Researcher: The binder covers a largely helical surface of a rhodanese domain-containing protein from unclassified Porticoccaceae, where a hydrophobic patch lies beside charged residues.

The target is MTLPTNQPRKPDIETVFEPALGNIIIDIRHPQESADAPLAFASNRVLSIPFFNLQAELPELDKMLTYLIYCDKGIMSRLQANIMRDRGFEHIAVMDRRKPDSACF

The starting design, a 72-residue minibinder, is PHPYAAFADALSIREVEIALDDMLDKLEETGRPMYDDMIDYFDAELDRKYAAAGLKPPPRARSAARRARRLQ

Here is the predicted structure of the unmutated complex.
């Protein structure tokens, strides 16, 4: 079994459950999913950029801003967030709206 | 170029496998036909990536079973 190179490992992409003031949310779901269950926040801008368009739109995004990448399970969001971090986006996290403790109270 | 090409090109073999499993899960959970188009593309992309690496892909029972059902 061959191990990867000596390059230092990057830390895992953070998961957050709610946005902070000024965070920009990128909804990467397929347009049909976004249309069926729209995502909106009172105090945060939501950009609807399907996962298959996001790479082409990265040059138009301001890398100084903080982006939260959203999909319903977080799987595709984590893949995209890692790509964005590799492209120089240093302020990025995955947003998970599934509240694991909501069943408690 | 195909609409999924830019995203697929940015992924490693393992990352395509992860994405494909997620798409298969979503198809099973929702029944939405849009996932069929995604799975078709990423299933073929995975084969292309294995071939480019000089590797033989392991069997993919879930995607093979889905593909067989679509041909009926």
């Amino acid at each position: 079994m061959t191990l990867p190179t000596n390059q230092p490992r990057k830390p895992d992409i953070e998961t957050v459950f709610e946005p902070a003031l000024g965070n920009i949310i990128i909804d990467i779901r397929h347009p049909q999913e976004s249309a069926d269950a729209p995502l909106a926040f009172a105090s945060n801008r939501v950009l609807s950029i399907p996962f298959f368009n996001l790479q082409a739109e990265l040059p138009e995004l301001d890398k100084m801003l903080t982006y939260l990448i959203y999909c319903d399970k977080g799987i595709m969001s984590r893949l995209q967030a890692n790509i964005m971090r590799d492209r120089g986006f240093e302020h990025i996290a995955v947003m998970d709206r599934r509240k694991p403790d909501s069943a408690c109270f | 170029p195909h609409p999924y090409a830019a995203f697929a090109d940015a992924l490693s073999i393992r990352e395509v496998e992860i994405a494909l499993d997620d798409m298969l899960d979503k198809l099973e959970e929702t029944g939405r036909p849009m996932y069929d188009d995604m799975i078709d593309y990423f299933d073929a992309e995975l084969d292309r990536k294995y071939a480019a690496a000089g590797l033989k892909p392991p069997p993919r029972a879930r995607s093979a079973a889905r593909r067989a059902r679509r041909l009926q």

How do they meet?

Modeller: The binder's first helix lies against target Phe51, Phe52, Met76, Gln80 and Ile83. Its second runs past Leu79 and Ile75 to Glu33, Asp72 and Lys73, and its third reaches His30, Gln32, Glu33 and Phe51. Every structure and binding outcome here is computed, not measured.

Researcher: What does p.Tyr4Phe/p.Glu29Ser/p.Tyr35Gln do to the binder?

Modeller: Predicted affinity is about the same, so the starting design stays. Phe4 keeps target Phe52 but leaves Phe51, and Ser29 gives up the salt bridge to Lys73. Gln35 trades a hydrogen bond with Glu33 for contact with Phe51. Binder Asp22 now pairs with Lys73, which may compensate.

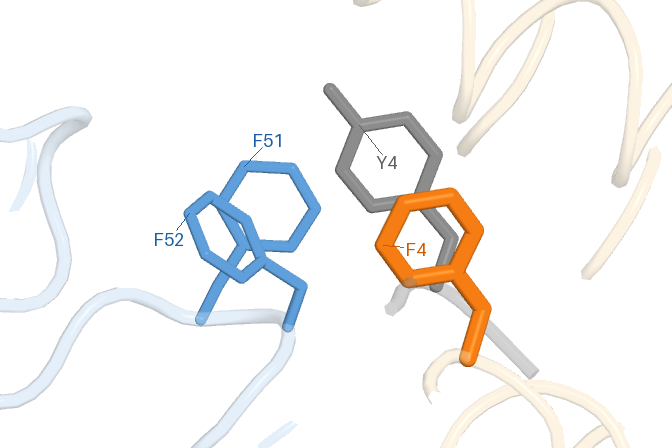
Binder p.Tyr4Phe beside target Phe51 and Phe52, with the old side chain gray, the new one orange and target residues blue. Dashes in these pictures mark polar contacts in a single prediction; only those that persist from model to model count as bonds in the text.

Researcher: And p.Ile18Leu/p.Met38Ile?

Modeller: Predicted affinity is higher, making this the best design so far. Leu18, in the second helix, only grazes target Ile75. Ile38, in the third, keeps Phe51 and drops His30, while binder Ala6 gains a backbone hydrogen bond to Gln55. A stiffer, branched side chain may suit Phe51, but neither change is isolated.

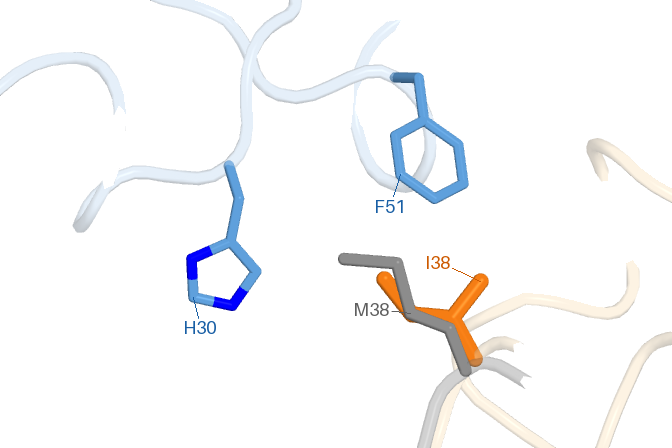
Binder p.Met38Ile with target His30 and Phe51.

Researcher: What about p.Lys26Glu/p.Glu29Pro/p.Met34Glu?

Modeller: This variant is far less likely to bind, by the model. Glu26 pairs with target Lys73, but the bridges to Glu33 and Asp72 disappear. Pro29 loses its Lys73 bridge and could distort the helix. Glu34 only brushes His30 and Gln32, where methionine nestled. Adding negative charge near acidic residues probably contributes.

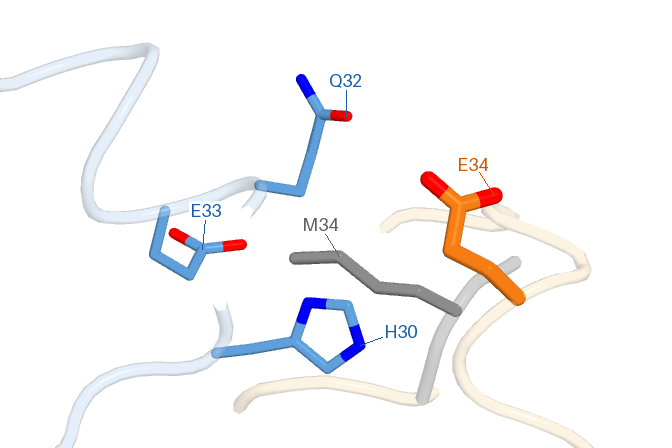
Binder p.Met34Glu with target His30, Gln32 and Glu33.

Researcher: How does p.Phe7Trp fare?

Modeller: Predicted affinity is lower. Phe7, in the first helix, sits among target Phe51, Met76, Leu79, Gln80 and Ile83. Tryptophan reaches Phe52 and hydrogen-bonds to Gln80, but loses Leu79 and Ile83, and other binder contacts lapse too. The larger ring seems to fit this hydrophobic site less well.

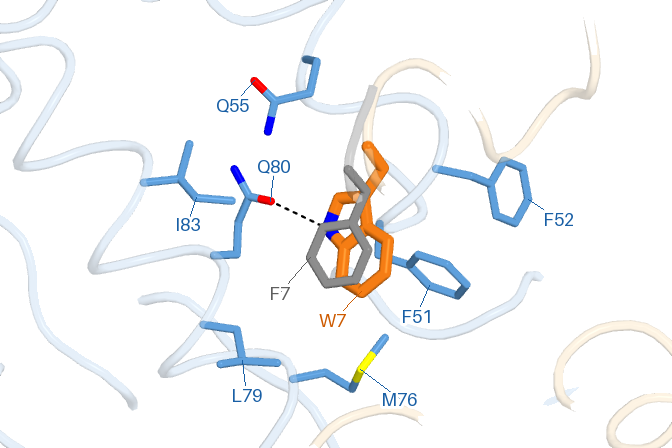
Binder p.Phe7Trp among target Phe51, Phe52, Gln55, Met76, Leu79, Gln80 and Ile83.

Researcher: Suppose the changes are p.Leu18Trp/p.Glu29Tyr/p.Met34Thr.

Modeller: Predicted affinity is much lower, and the binder cannot be placed reliably, so its new contacts are unknown. The changes add bulk near target Ile75, remove the charge facing Lys73 and shorten the side chain against His30, Gln32 and Glu33. Any could be responsible.

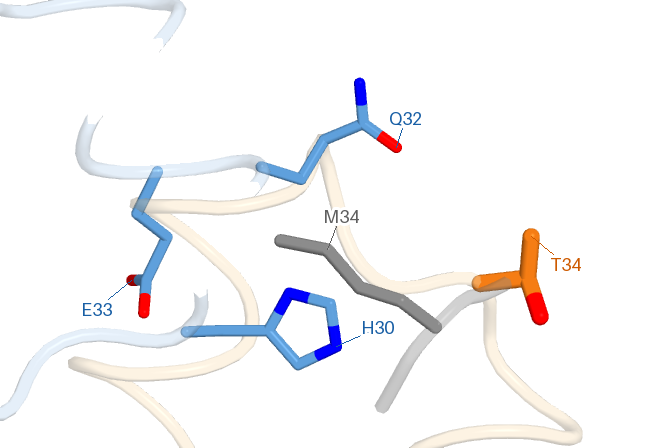
Binder p.Met34Thr, overlaid on the earlier design's pose, with target His30, Gln32 and Glu33.

Researcher: What happens with p.Pro3Lys?

Modeller: The model makes it more likely to bind, and it becomes the best design so far. Proline and lysine alike only skim target Phe52 from the loop before the first helix, so the contacts don't explain the gain.

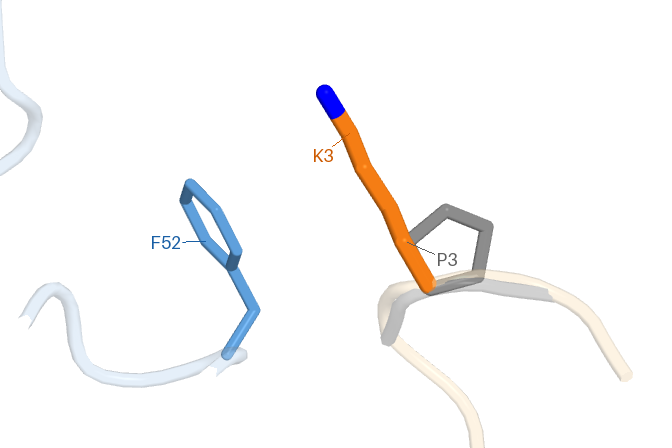
Binder p.Pro3Lys near target Phe52.

Researcher: And p.Lys26Tyr?

Modeller: Predicted affinity is far lower. Lys26, in the second helix, forms salt bridges with target Glu33 and Asp72, whereas uncharged tyrosine makes only glancing contact with Glu33 and Lys73. As the sole change, it suggests that this acidic pair needs a positive partner.

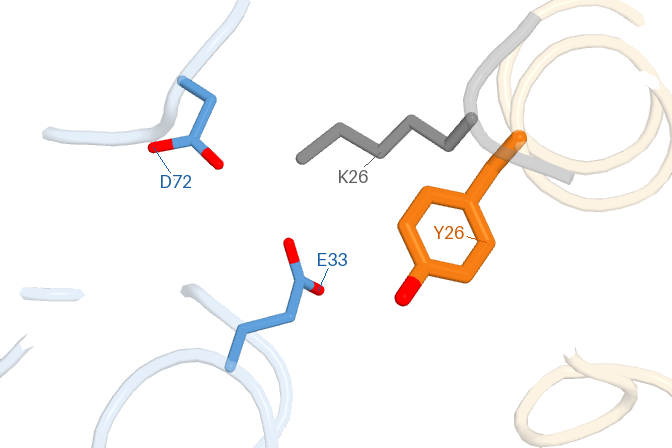
Binder p.Lys26Tyr with target Glu33 and Asp72.

Researcher: What comes of p.Ala19Val/p.Asp22Asn/p.Met23Tyr?

Modeller: It is about as likely to bind, by the model, and is not kept. Along the second helix, Val19 meets target Met76 more fully than alanine did, Asn22 stays against Ile75, and Tyr23 stays against Met76. Binder Leu11 loses Leu79 and Phe42 loses Met76, perhaps cancelling any benefit.

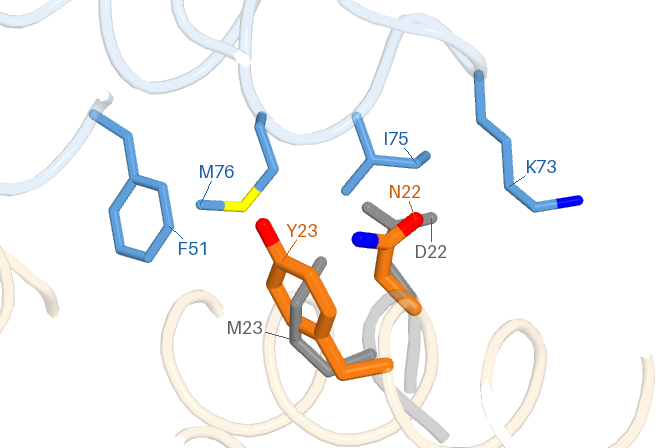
Binder p.Asp22Asn/p.Met23Tyr with target Phe51, Lys73, Ile75 and Met76.

Researcher: What about p.Met23Tyr alone?

Modeller: Predicted affinity is essentially unchanged, and the best design so far stands. The ring rests on target Met76 as methionine did, while binder Phe42 again loses Met76. Either side chain apparently covers this nonpolar spot adequately.

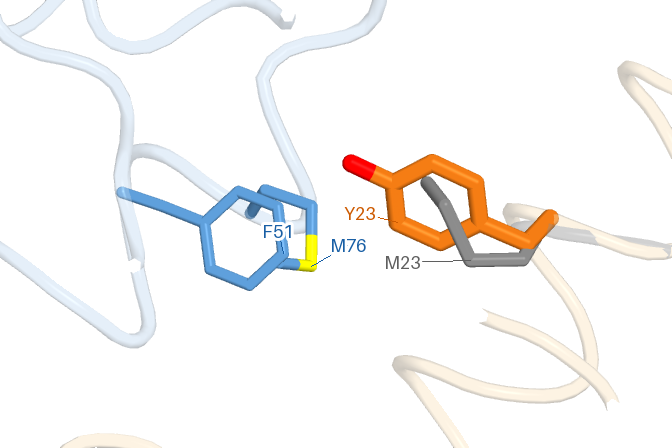
Binder p.Met23Tyr with target Phe51 and Met76.

Researcher: How about p.Asp25Arg/p.Glu29Ser?

Modeller: That variant is less likely to bind, by the model. Asp25 lay just within reach of target Lys73 and Glu29 bridged to it; neither replacement holds a lasting contact. Ser29 was tolerated earlier, when Asp22 took over the bridge. Losing both acids and adding a positive charge near Lys73 may be too much.

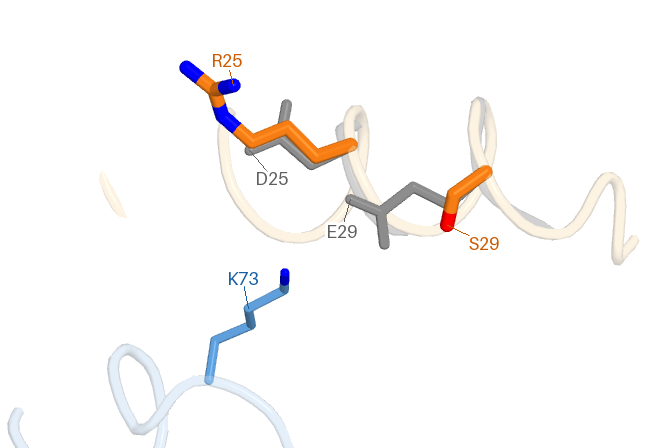
Binder p.Asp25Arg/p.Glu29Ser near target Lys73.

Researcher: And p.Asp22Asn/p.Met23Tyr/p.Met34Ile?

Modeller: Predicted affinity is higher, and this is now the best design so far. Asn22 and Tyr23 keep target Ile75 and Met76. Ile34, in the third helix, holds His30 and Gln32 but releases Glu33, and binder Lys26 adds contact with Lys73. The first two changes were neutral alongside Val19, which hints at Ile34 without isolating it.

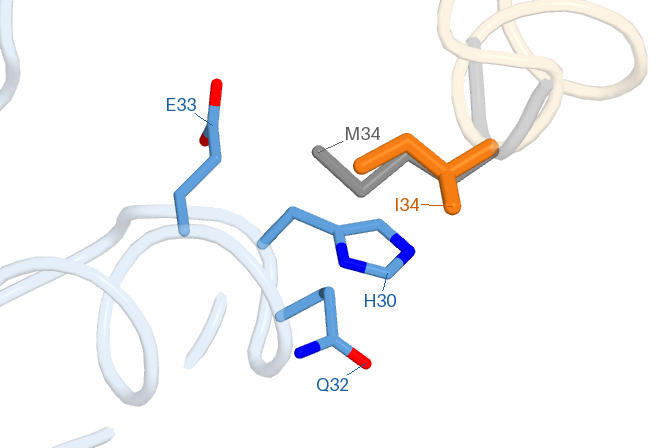
Binder p.Met34Ile with target His30, Gln32 and Glu33.

Researcher: What does p.Tyr23Phe/p.Arg32Glu do?

Modeller: Predicted affinity is lower. Phe23 keeps target Met76 and adds Phe51, though binder Phe42 loses Phe51. In the loop before the third helix, Glu32 hydrogen-bonds to target Gln32 but forfeits arginine's salt bridge with Asp36. That charge reversal is a plausible cause, although the changes come together.

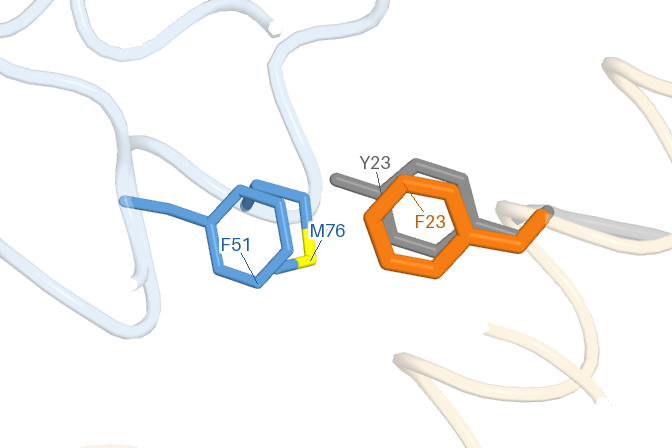
Binder p.Tyr23Phe with target Phe51 and Met76.

Researcher: What of p.Lys26Glu/p.Ile38Val?

Modeller: By the model it is much less likely to bind, and no dependable binding arrangement emerges. Glu26 would bring negative charge to target Glu33 and Asp72, and Val38 would offer Phe51 less surface. The earlier losses at position 26 point to the charge, but valine may contribute.

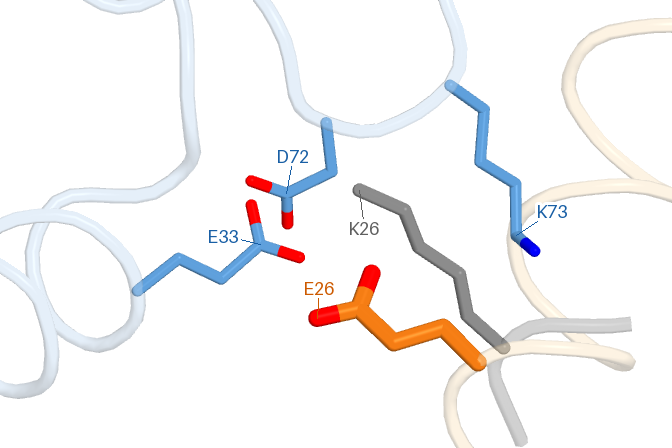
Binder p.Lys26Glu, overlaid on the earlier design's pose, with target Glu33, Asp72 and Lys73.

Researcher: And p.Lys3Pro/p.Asn22His?

Modeller: Predicted affinity is lower. Pro3 remains at the fringe of target Phe52. His22 spreads beyond Ile75 to Lys73 and Met76, while binder Lys26 loses Lys73 and Leu11 loses Ile83. Restoring proline undoes an earlier gain, so histidine need not be the cause.

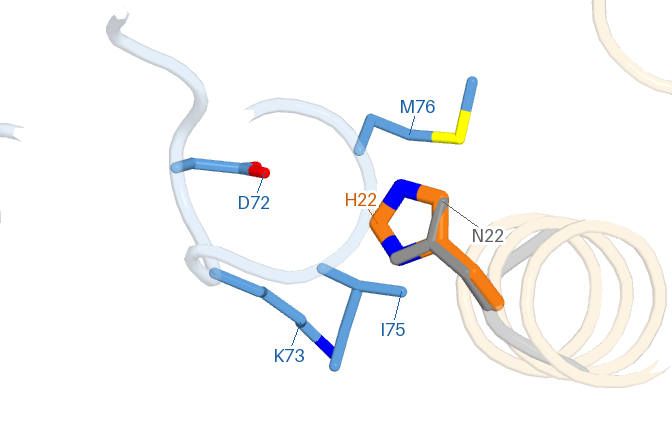
Binder p.Asn22His with target Asp72, Lys73, Ile75 and Met76.

Researcher: How does p.Ala19Ser turn out?

Modeller: Predicted affinity is far lower. Both residues touch target Met76 and Leu79 only lightly, yet binder Phe7 loses Leu79 and Ile83, and Ala6 loses Gln55. Valine was tolerated here alongside other changes, so polarity seems a likelier problem than size: a hydroxyl in nonpolar surroundings may unsettle the neighbouring helix.

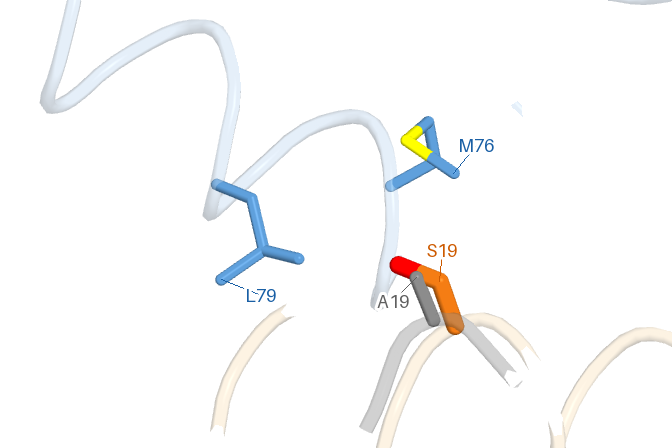
Binder p.Ala19Ser with target Met76 and Leu79.

Researcher: What about p.Phe7Met/p.Glu29Pro/p.Ile34Leu?

Modeller: The model finds it far less likely to bind. Met7 keeps target Phe51 but shifts toward Phe52 and Gln55, leaving Met76, Leu79, Gln80 and Ile83. Pro29 and Leu34 make no consistent contact, and binder Arg32 loses its bridge to Asp36. Several anchors go at once, so no single change can be blamed.

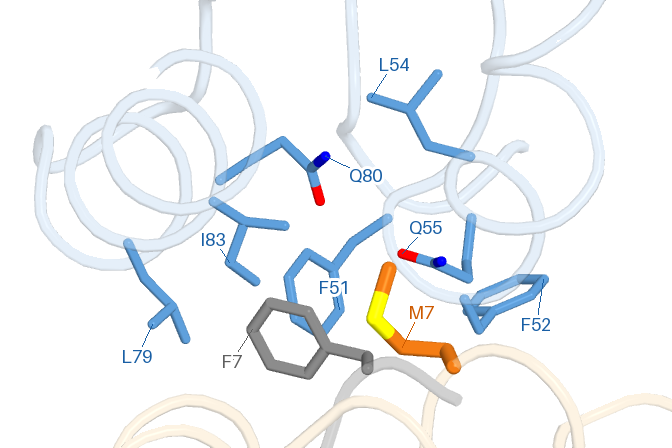
Binder p.Phe7Met among target Phe51, Phe52, Leu54, Gln55, Leu79, Gln80 and Ile83.

Researcher: Which design is best overall?

Modeller: The one carrying p.Pro3Lys/p.Ile18Leu/p.Asp22Asn/p.Met23Tyr/p.Met34Ile/p.Met38Ile. Its predicted affinity is far higher than the starting design's, and its interface is modelled with confidence.

Its sequence is PHKYAAFADALSIREVELALDNYLDKLEETGRPIYDDIIDYFDAELDRKYAAAGLKPPPRARSAARRARRLQ

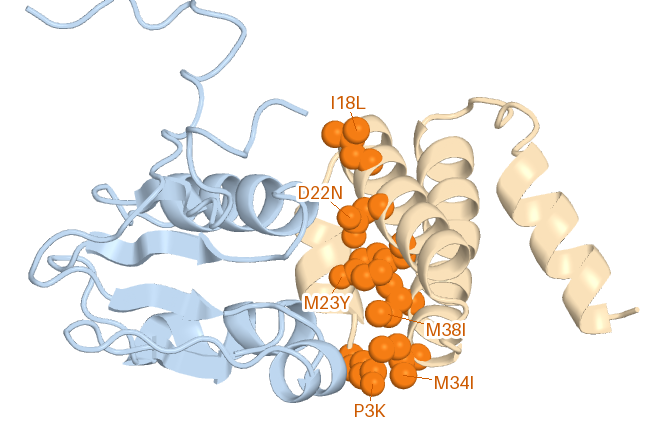
The whole final complex, with the target pale blue, the binder pale orange and side chains that differ from the start as orange spheres.

Researcher: So what does this target want from a binder?

Modeller: The predictions favor nonpolar cover for the target's Phe51, Met76, Leu79 and Ile83. On the binder, that means phenylalanine at 7, a small nonpolar residue at 19, and methionine or tyrosine at 23. Isoleucines at 34, against His30 and Gln32, and at 38, against Phe51, belong to improved variants, though neither is isolated. Lysine at 3 helps for unclear reasons.

They also favor complementary charges: binder Lys26 for target Glu33 and Asp72 above all, probably Arg32 for Asp36, and an acid within reach of Lys73. They argue against tryptophan at 7, serine at 19 and replacing Lys26, and more tentatively against proline at 29 or an acid at 32.